Researcher: The target is a Fis family transcriptional regulator from Gammaproteobacteria.

Target sequence: MKKTDKKHEKAIITALTKVCDQAMETFEGFQWLTHQVDFNDISRSIKVTCVFETRAQVSHFIGSPTGGEKRKEMSRLIQSELKPLGIQLQDSFKQIKFDSEEACLEEHQGKWNHRLGNL

Starting minibinder: SAIAELLAAIHAAINYVIFQGFKILKEALAELGGSDPNKLSEEERAKLDKEIKEMIDKVVDEAYDELEKQ

Modelled complex:
């Protein structure tokens, strides 16, 4: 574990907090978000999971014509806040994920560390 | 690897605590100022940003310091 990893971690969390703030105002059902990253290759490895309250909200967000625009808006927001850090996502469709508290509750008893760590 | 999975779990725990704290701070500042939490004033926003930055610094430092002891 390197001291530069901690500095990058703080910068990433700071950027993602700004995303979270805007997302709570913009997207119905949005609750919070988190990331996974390998500091050996941040741009290729970073994954952002956007957590909504319900499975239905996620399905609507991903699958509807209106949701498709919202999904692109969320992706642009995330990428815009990460860009000043020198982080350019290589495949935003695969690196930005959507999930729900409902799914985590039913499948992992509400324990996000288990759900996210259980690849 | 097992280490990568552990780090992912730590990241999720840190993010969850920070974003829950962010929501609580945002609501508290709005209540004190008589504002809508989604329409904070510039002063309320600046205070929120400062406090959340301090929380991020502390939580990340403590988590990484503890991890280094392992």
């Amino acid at each position: 574990m390197k001291k530069t990893d901690k500095k990058h971690e703080k910068a990433i969390i700071t950027a993602l907090t700004k995303v979270c703030d805007q997302a709570m105002e913009t997207f119905e059902g949005f609750q919070w978000l988190t990331h996974q990253v390998d500091f050996n290759d941040i741009s290729r490895s970073i994954k952002v999971t956007c957590v909504f309250e319900t499975r239905a909200q996620v399905s609507h967000f991903i699958g509807s014509p209106t949701g498709g625009e919202k999904r692109k808006e969320m992706s642009r927001l995330i990428q815009s806040e990460l860009k000043p850090l020198g982080i350019q996502l290589q495949d935003s469709f695969k690196q930005i994920k959507f999930d729900s508290e409902e799914a985590c509750l039913e499948e992992h008893q509400g324990k996000w560390n288990h759900r996210l760590g259980n690849l | 690897s097992a280490i990568a999975e552990l780090l992912a779990a730590i990241h999720a725990a840190i993010n969850y605590v920070i974003f829950q704290g962010f929501k609580i701070l945002k609501e508290a500042l709005a209540e004190l100022g008589g504002s809508d939490p989604n329409k904070l004033s510039e002063e309320e926003r600046a205070k929120l940003d400062k406090e959340i930055k301090e929380m991020i610094d502390k939580v990340v430092d403590e988590a990484y310091d503890e991890l280094e002891k392992q």

Modeller: All structures and binding effects here are computed predictions, not measurements.

Researcher: Is A to R at binder position 12 likely to improve, impair or maintain binding?

Modeller: It likely impairs it. In the first helix, A12 rests against target L116. Arginine keeps that contact and hydrogen-bonds to the backbone of target N113 and G117, but those bonds may not repay the cost of confining a long, charged side chain. The starting design remains the current lead.

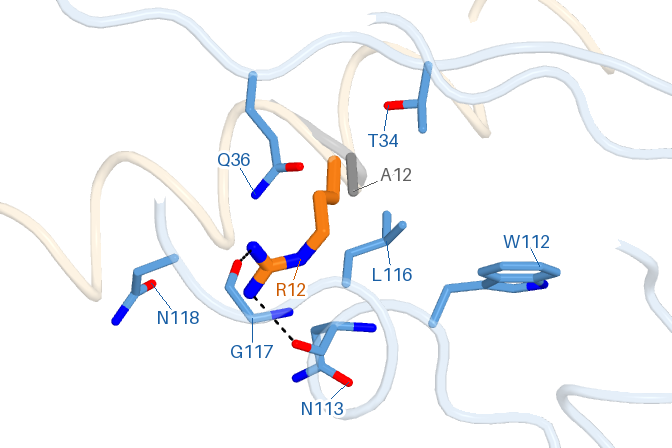
A to R at position 12, with the old side chain gray, the new one orange, and target residues including N113, L116 and G117 blue. Each close-up shows one of several predicted models, with close polar atoms joined by dashes; some don't hold up in repeat predictions, and the text doesn't count them.

Researcher: Where does I to L at position 24 stand against the current lead?

Modeller: Level with it in predicted binding. Neither side chain makes lasting contact with the target, which probably explains the tie. I24 stays.

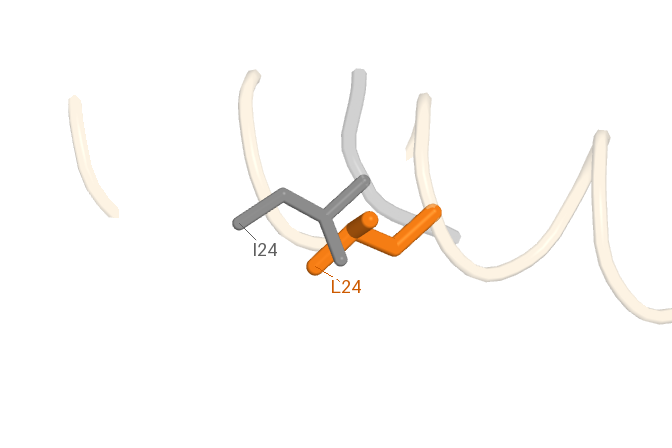
I to L at position 24, with no target residue near enough to draw.

Researcher: Up, down or flat: how does binding move with A to L at position 9, F to Y at 22 and D to E at 61?

Modeller: Up, by prediction, and all three carry forward. L9 touches target N113, as alanine did. Y22 keeps target T17 and D21 and gives up M24, while its hydroxyl allows a hydrogen bond to D21. E61, in the second helix, retains salt bridges to target K6 and K10 and adds packing against them. No single mutation can take the credit.

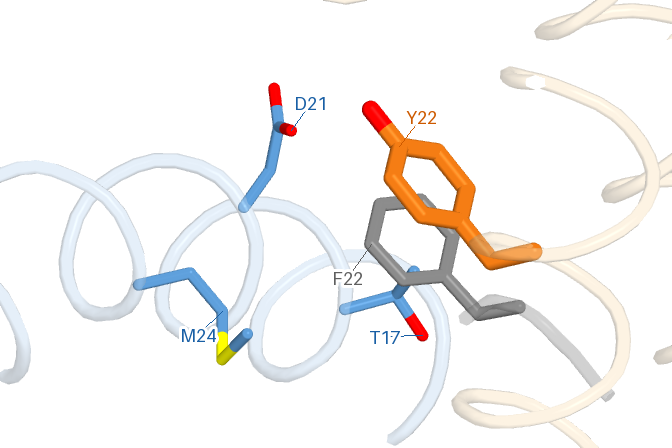
F to Y at position 22, beside target T17, D21 and M24.

Researcher: Is Y to P at position 22 enhancing, neutral or detrimental for affinity?

Modeller: Strongly detrimental, as modelled. The ring's contacts with target T17 and D21 vanish, along with the hydrogen bond. Proline also lacks a backbone NH and may distort the helix.

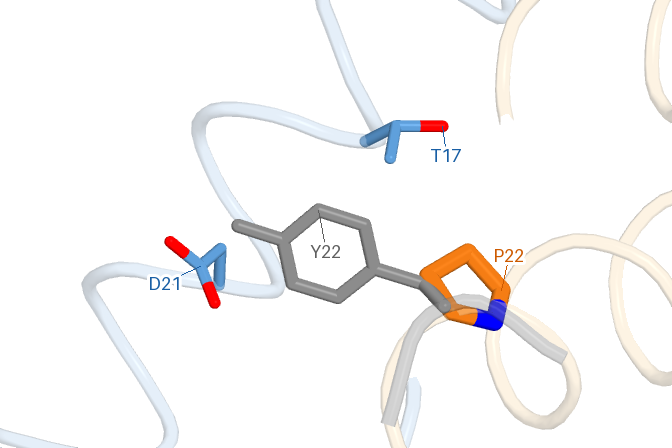
Y to P at position 22, beside target T17 and D21.

Researcher: True or false: the variant with N to E at position 15 binds less tightly than the current lead.

Modeller: True, in the prediction. Like asparagine, glutamate hydrogen-bonds to target T34 and H35, but binder H11 loses its backbone bond with target T34, and binder I14 leaves target I13. A longer, charged side chain may fit less comfortably against this strand.

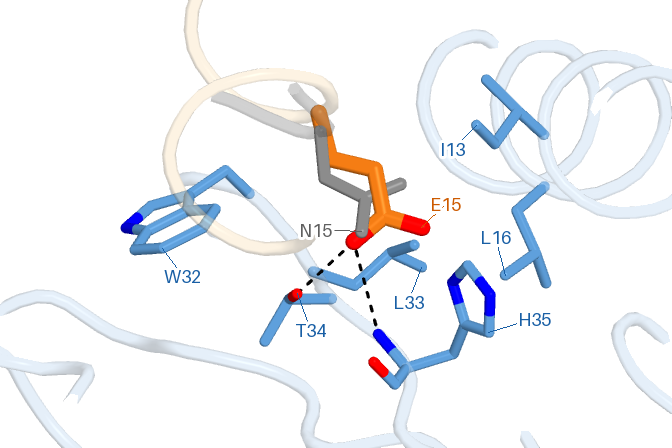
N to E at position 15, beside target I13, T34 and H35.

Researcher: What is your estimate for I to R at position 14, I to V at 18 and D to N at 57?

Modeller: They likely impair binding severely. Binder I14 and I18 lie against target I13, and binder D57 against target K10, but the variant has no reliable placement to compare. Losing hydrophobic cover over I13 is one possible cause.

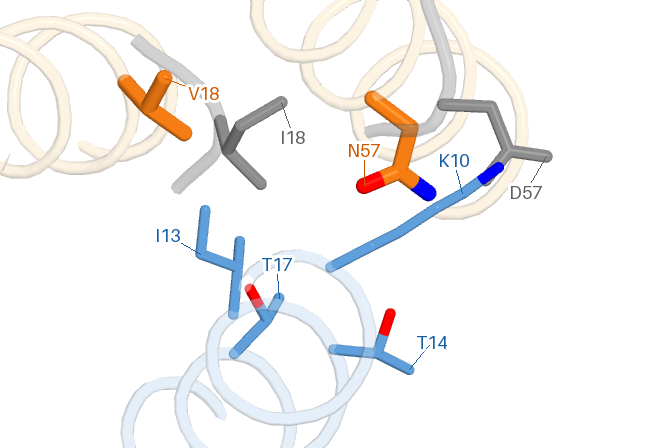
D to N at position 57 and I to V at 18, beside target K10, I13, T14 and T17.

Researcher: Does E to R at position 61 come out ahead of the current lead, behind it or level?

Modeller: Behind in computed binding. Glutamate pairs with target K6 and K10, whereas arginine finds no stable partner. The lysines probably repel its positive charge.

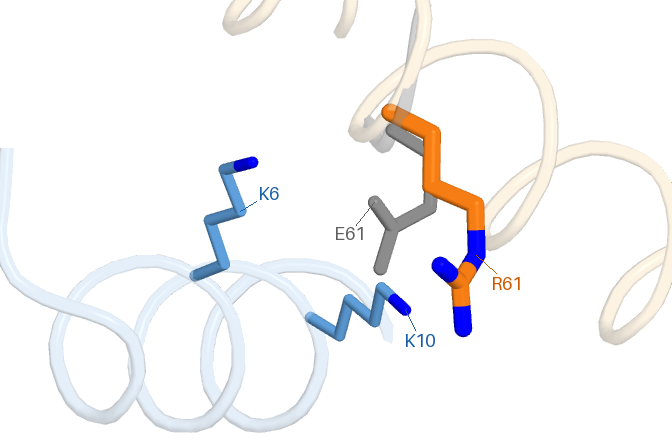
E to R at position 61, beside target K6 and K10.

Researcher: Is binding up, down or flat with H to G at position 11, F to Y at 19 and N to A at 38?

Modeller: Predicted to be far down. H11 hydrogen-bonds with target E9, T34 and H35, while glycine only grazes T34. Y19 keeps target C20 and W32 but loses M24, and loop residue 38 nearly lets go of target E25. Any of these losses could contribute.

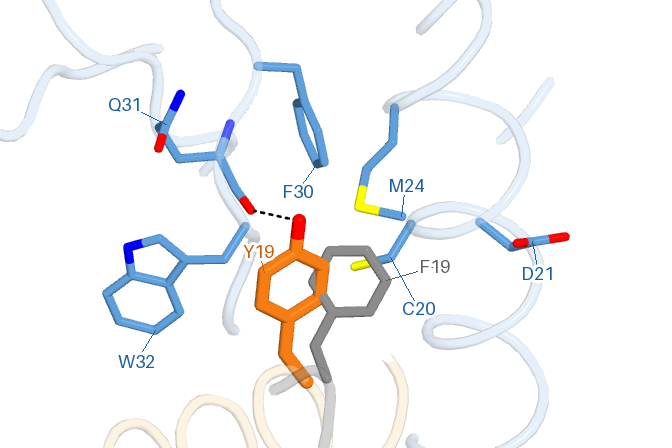
F to Y at position 19, beside target C20, M24 and W32.

Researcher: How would you classify N to Q at position 15, I to Y at 56 and E to D at 61?

Modeller: Highly detrimental to expected affinity. In the current lead, N15 bonds to target T34 and H35, I56 sits against target K10, I13 and T14, and E61 pairs with the lysines. Larger residues at 15 and 56 might crowd the interface, but the variant's position is too uncertain to tell.

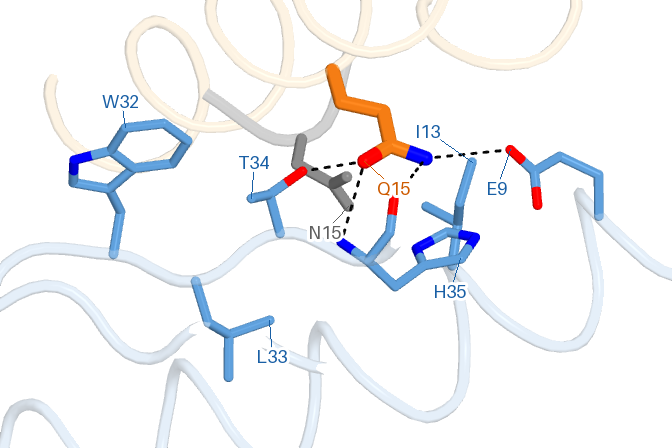
N to Q at position 15, beside target W32, T34 and H35.

Researcher: True or false: H to N at position 11, I to W at 18 and I to V at 52 together weaken binding.

Modeller: True, modelled binding is much weaker. N11 keeps the hydrogen bond to target E9 but loses T34 and H35, and binder N15 also loses its bond to T34. W18 stays on target I13 and adds a bond to T17, which binder V52 now brushes. Those gains apparently cannot offset a looser hold on the strand.

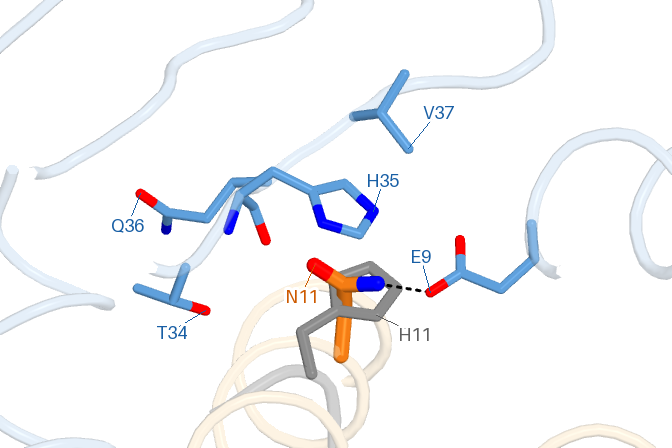
H to N at position 11, beside target E9, T34 and H35.

Researcher: Would H to R at position 11 improve, impair or maintain binding?

Modeller: It likely improves it, and R11 joins the current lead. Histidine's hydrogen bond to target E9 becomes a salt bridge. Arginine still lies against target H35, and trades the bonds with T34 and H35 for one to the backbone of V37. Its charge and reach seem to suit an acid lying beside an accessible backbone.

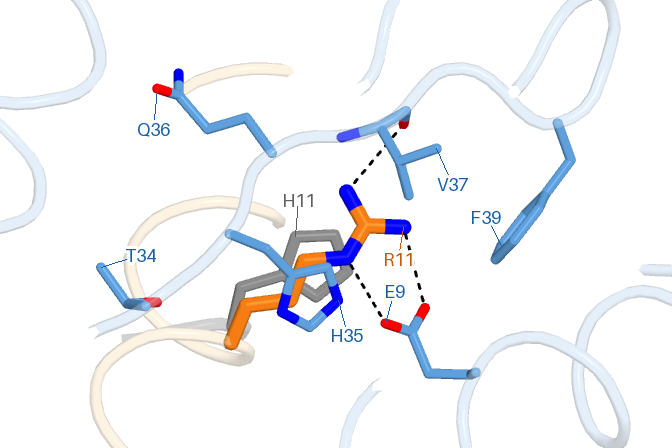
H to R at position 11, beside target E9, H35 and V37.

Researcher: Where does E to D at position 61 stand on its own?

Modeller: Level with the current lead, by prediction, so E61 stays. Aspartate loses the packing against target K6 and K10 but keeps the salt bridges, suggesting that charge matters more than length. The earlier combined variants therefore probably owe little to their swaps at 61.

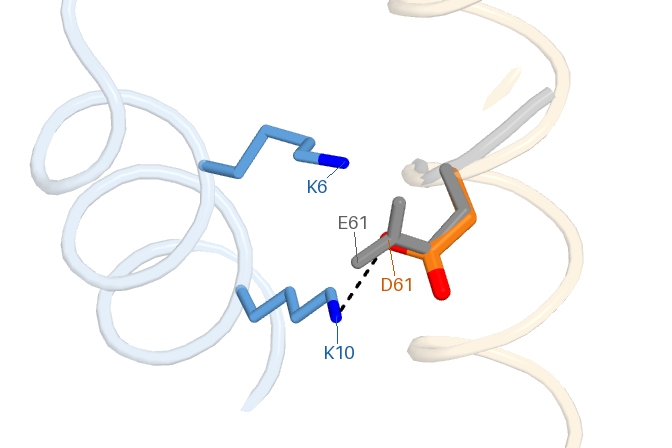
E to D at position 61, beside target K6 and K10.

Researcher: Up, down or flat for R to M at position 11, Y to K at 22 and E to L at 68?

Modeller: Sharply down in computed binding. M11 touches target E9 but has no salt bridge and loses H35 and V37. K22 still meets target T17 and D21, without tyrosine's hydrogen bond, and residue 68 now only skims target M1. The lost polar bonds are plausible causes, though their effects are not separated.

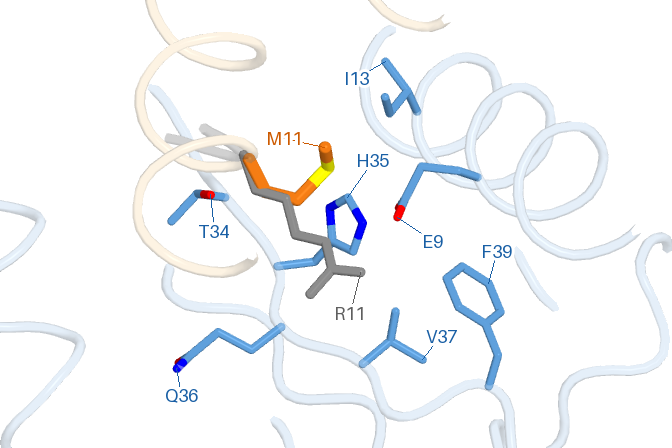
R to M at position 11, beside target E9, H35 and V37.

Researcher: Are R to G at position 11, N to L at 15 and N to A at 38 together enhancing, neutral or detrimental?

Modeller: Very detrimental to predicted affinity. Glycine gives up the bonds to target E9 and V37. L15 lies against target L16, L33, T34 and H35, but its side chain cannot hydrogen-bond, and A38 hardly reaches target E25. Extra hydrophobic contact seems a poor substitute for what is lost.

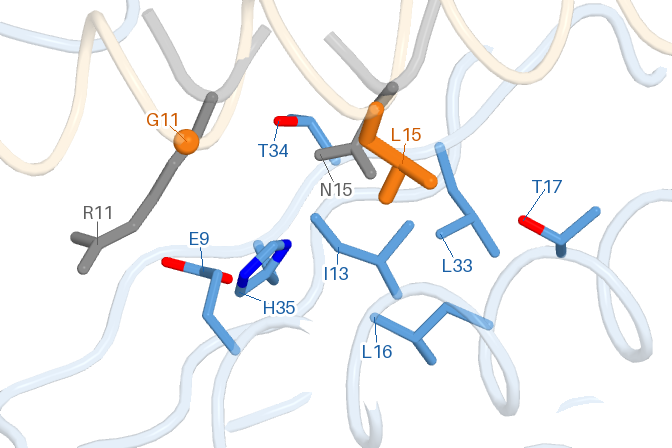
N to L at position 15 and R to G at 11, beside target E9, L16, T34 and H35.

Researcher: True or false: the variant with L to N at position 9, N to A at 15 and F to I at 19 binds less tightly.

Modeller: True, and the predicted drop is large. N9 still touches target N113. A15 stays against target W32 and T34 without the hydrogen bonds to T34 and H35, while I19 keeps target C20 but loses M24 and W32. Both the missing amide and the missing ring may matter.

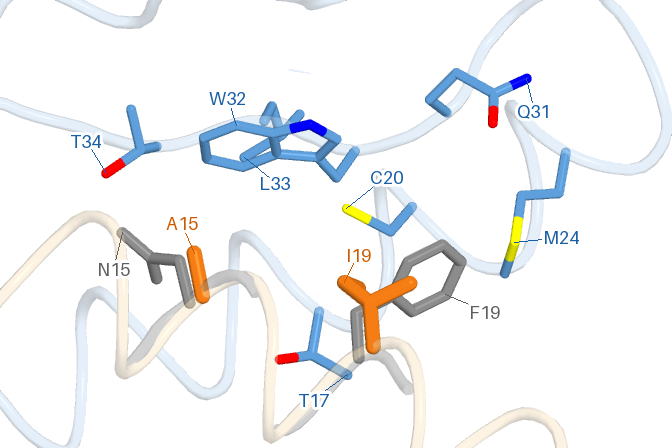
F to I at position 19 and N to A at 15, beside target C20, M24, W32 and T34.

Researcher: What do you expect from N to L at position 15, I to D at 24 and Y to W at 64?

Modeller: They likely impair binding greatly. L15 touches target I13 and T34 but forfeits the strand hydrogen bonds. W64 gains target F39 while losing D5 and the hydrogen bond to E9. Binder residue 24 remains out of contact, though aspartate could destabilize its helix. The blame cannot be assigned to one mutation.

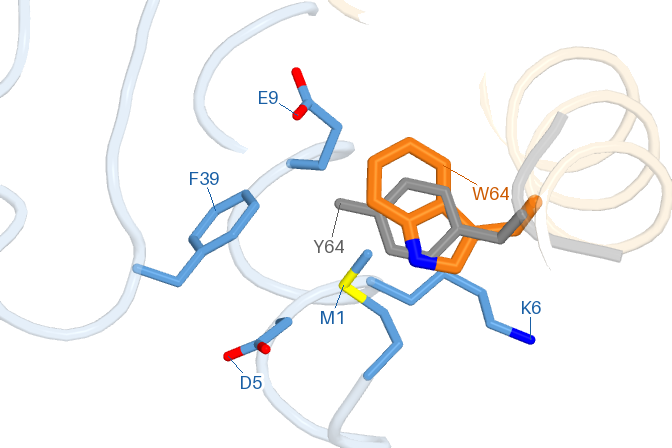
Y to W at position 64, beside target M1, D5, K6, E9 and F39.

Researcher: Where does F to W at position 19 stand relative to the current lead?

Modeller: Ahead in predicted binding, so it is kept. Tryptophan preserves phenylalanine's contacts with target C20, M24 and W32, adds D21, and hydrogen-bonds to the backbone of Q31. Its larger ring probably fills this mostly hydrophobic patch better while supplying an NH donor.

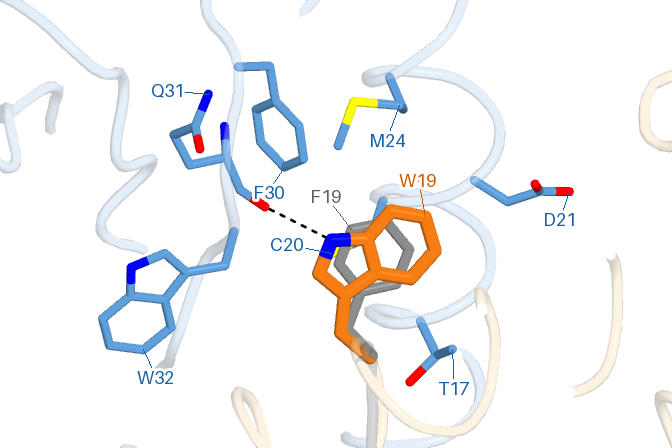
F to W at position 19, beside target C20, D21, M24, Q31 and W32.

Researcher: Which design is best overall?

Modeller: That variant, which has a confidently modelled interface and is predicted to bind far better than the start. It carries A to L at position 9, H to R at 11, F to W at 19, F to Y at 22 and D to E at 61.

Final sequence: SAIAELLALIRAAINYVIWQGYKILKEALAELGGSDPNKLSEEERAKLDKEIKEMIDKVVEEAYDELEKQ

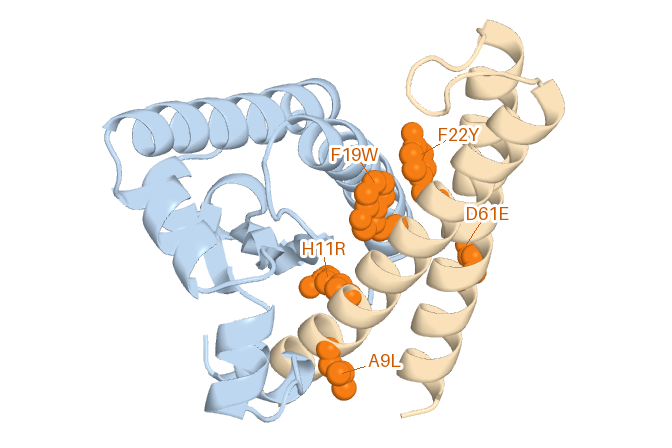
The final complex, with the target pale blue, the binder pale orange and side chains that differ from the start as orange spheres.

Researcher: What does this target want from a binder?

Modeller: On the binder's first helix, the predictions favor arginine at 11 for target E9 and V37, asparagine at 15 for target T34 and H35, and tryptophan at 19 for target C20, M24 and W32. Tyrosine at 22 fits against target T17 and D21, though its advantage over phenylalanine is not isolated.

On the second helix, they favor either acid at 61, facing target K6 and K10. Binder I56, V60 and Y64 also cover that target helix, but none is tested alone.

They disfavor arginine at 12 or 61, glutamate at 15 and proline at 22. The combined variants also argue against giving up the polar bonds at 11 and 15, even for more hydrophobic contact.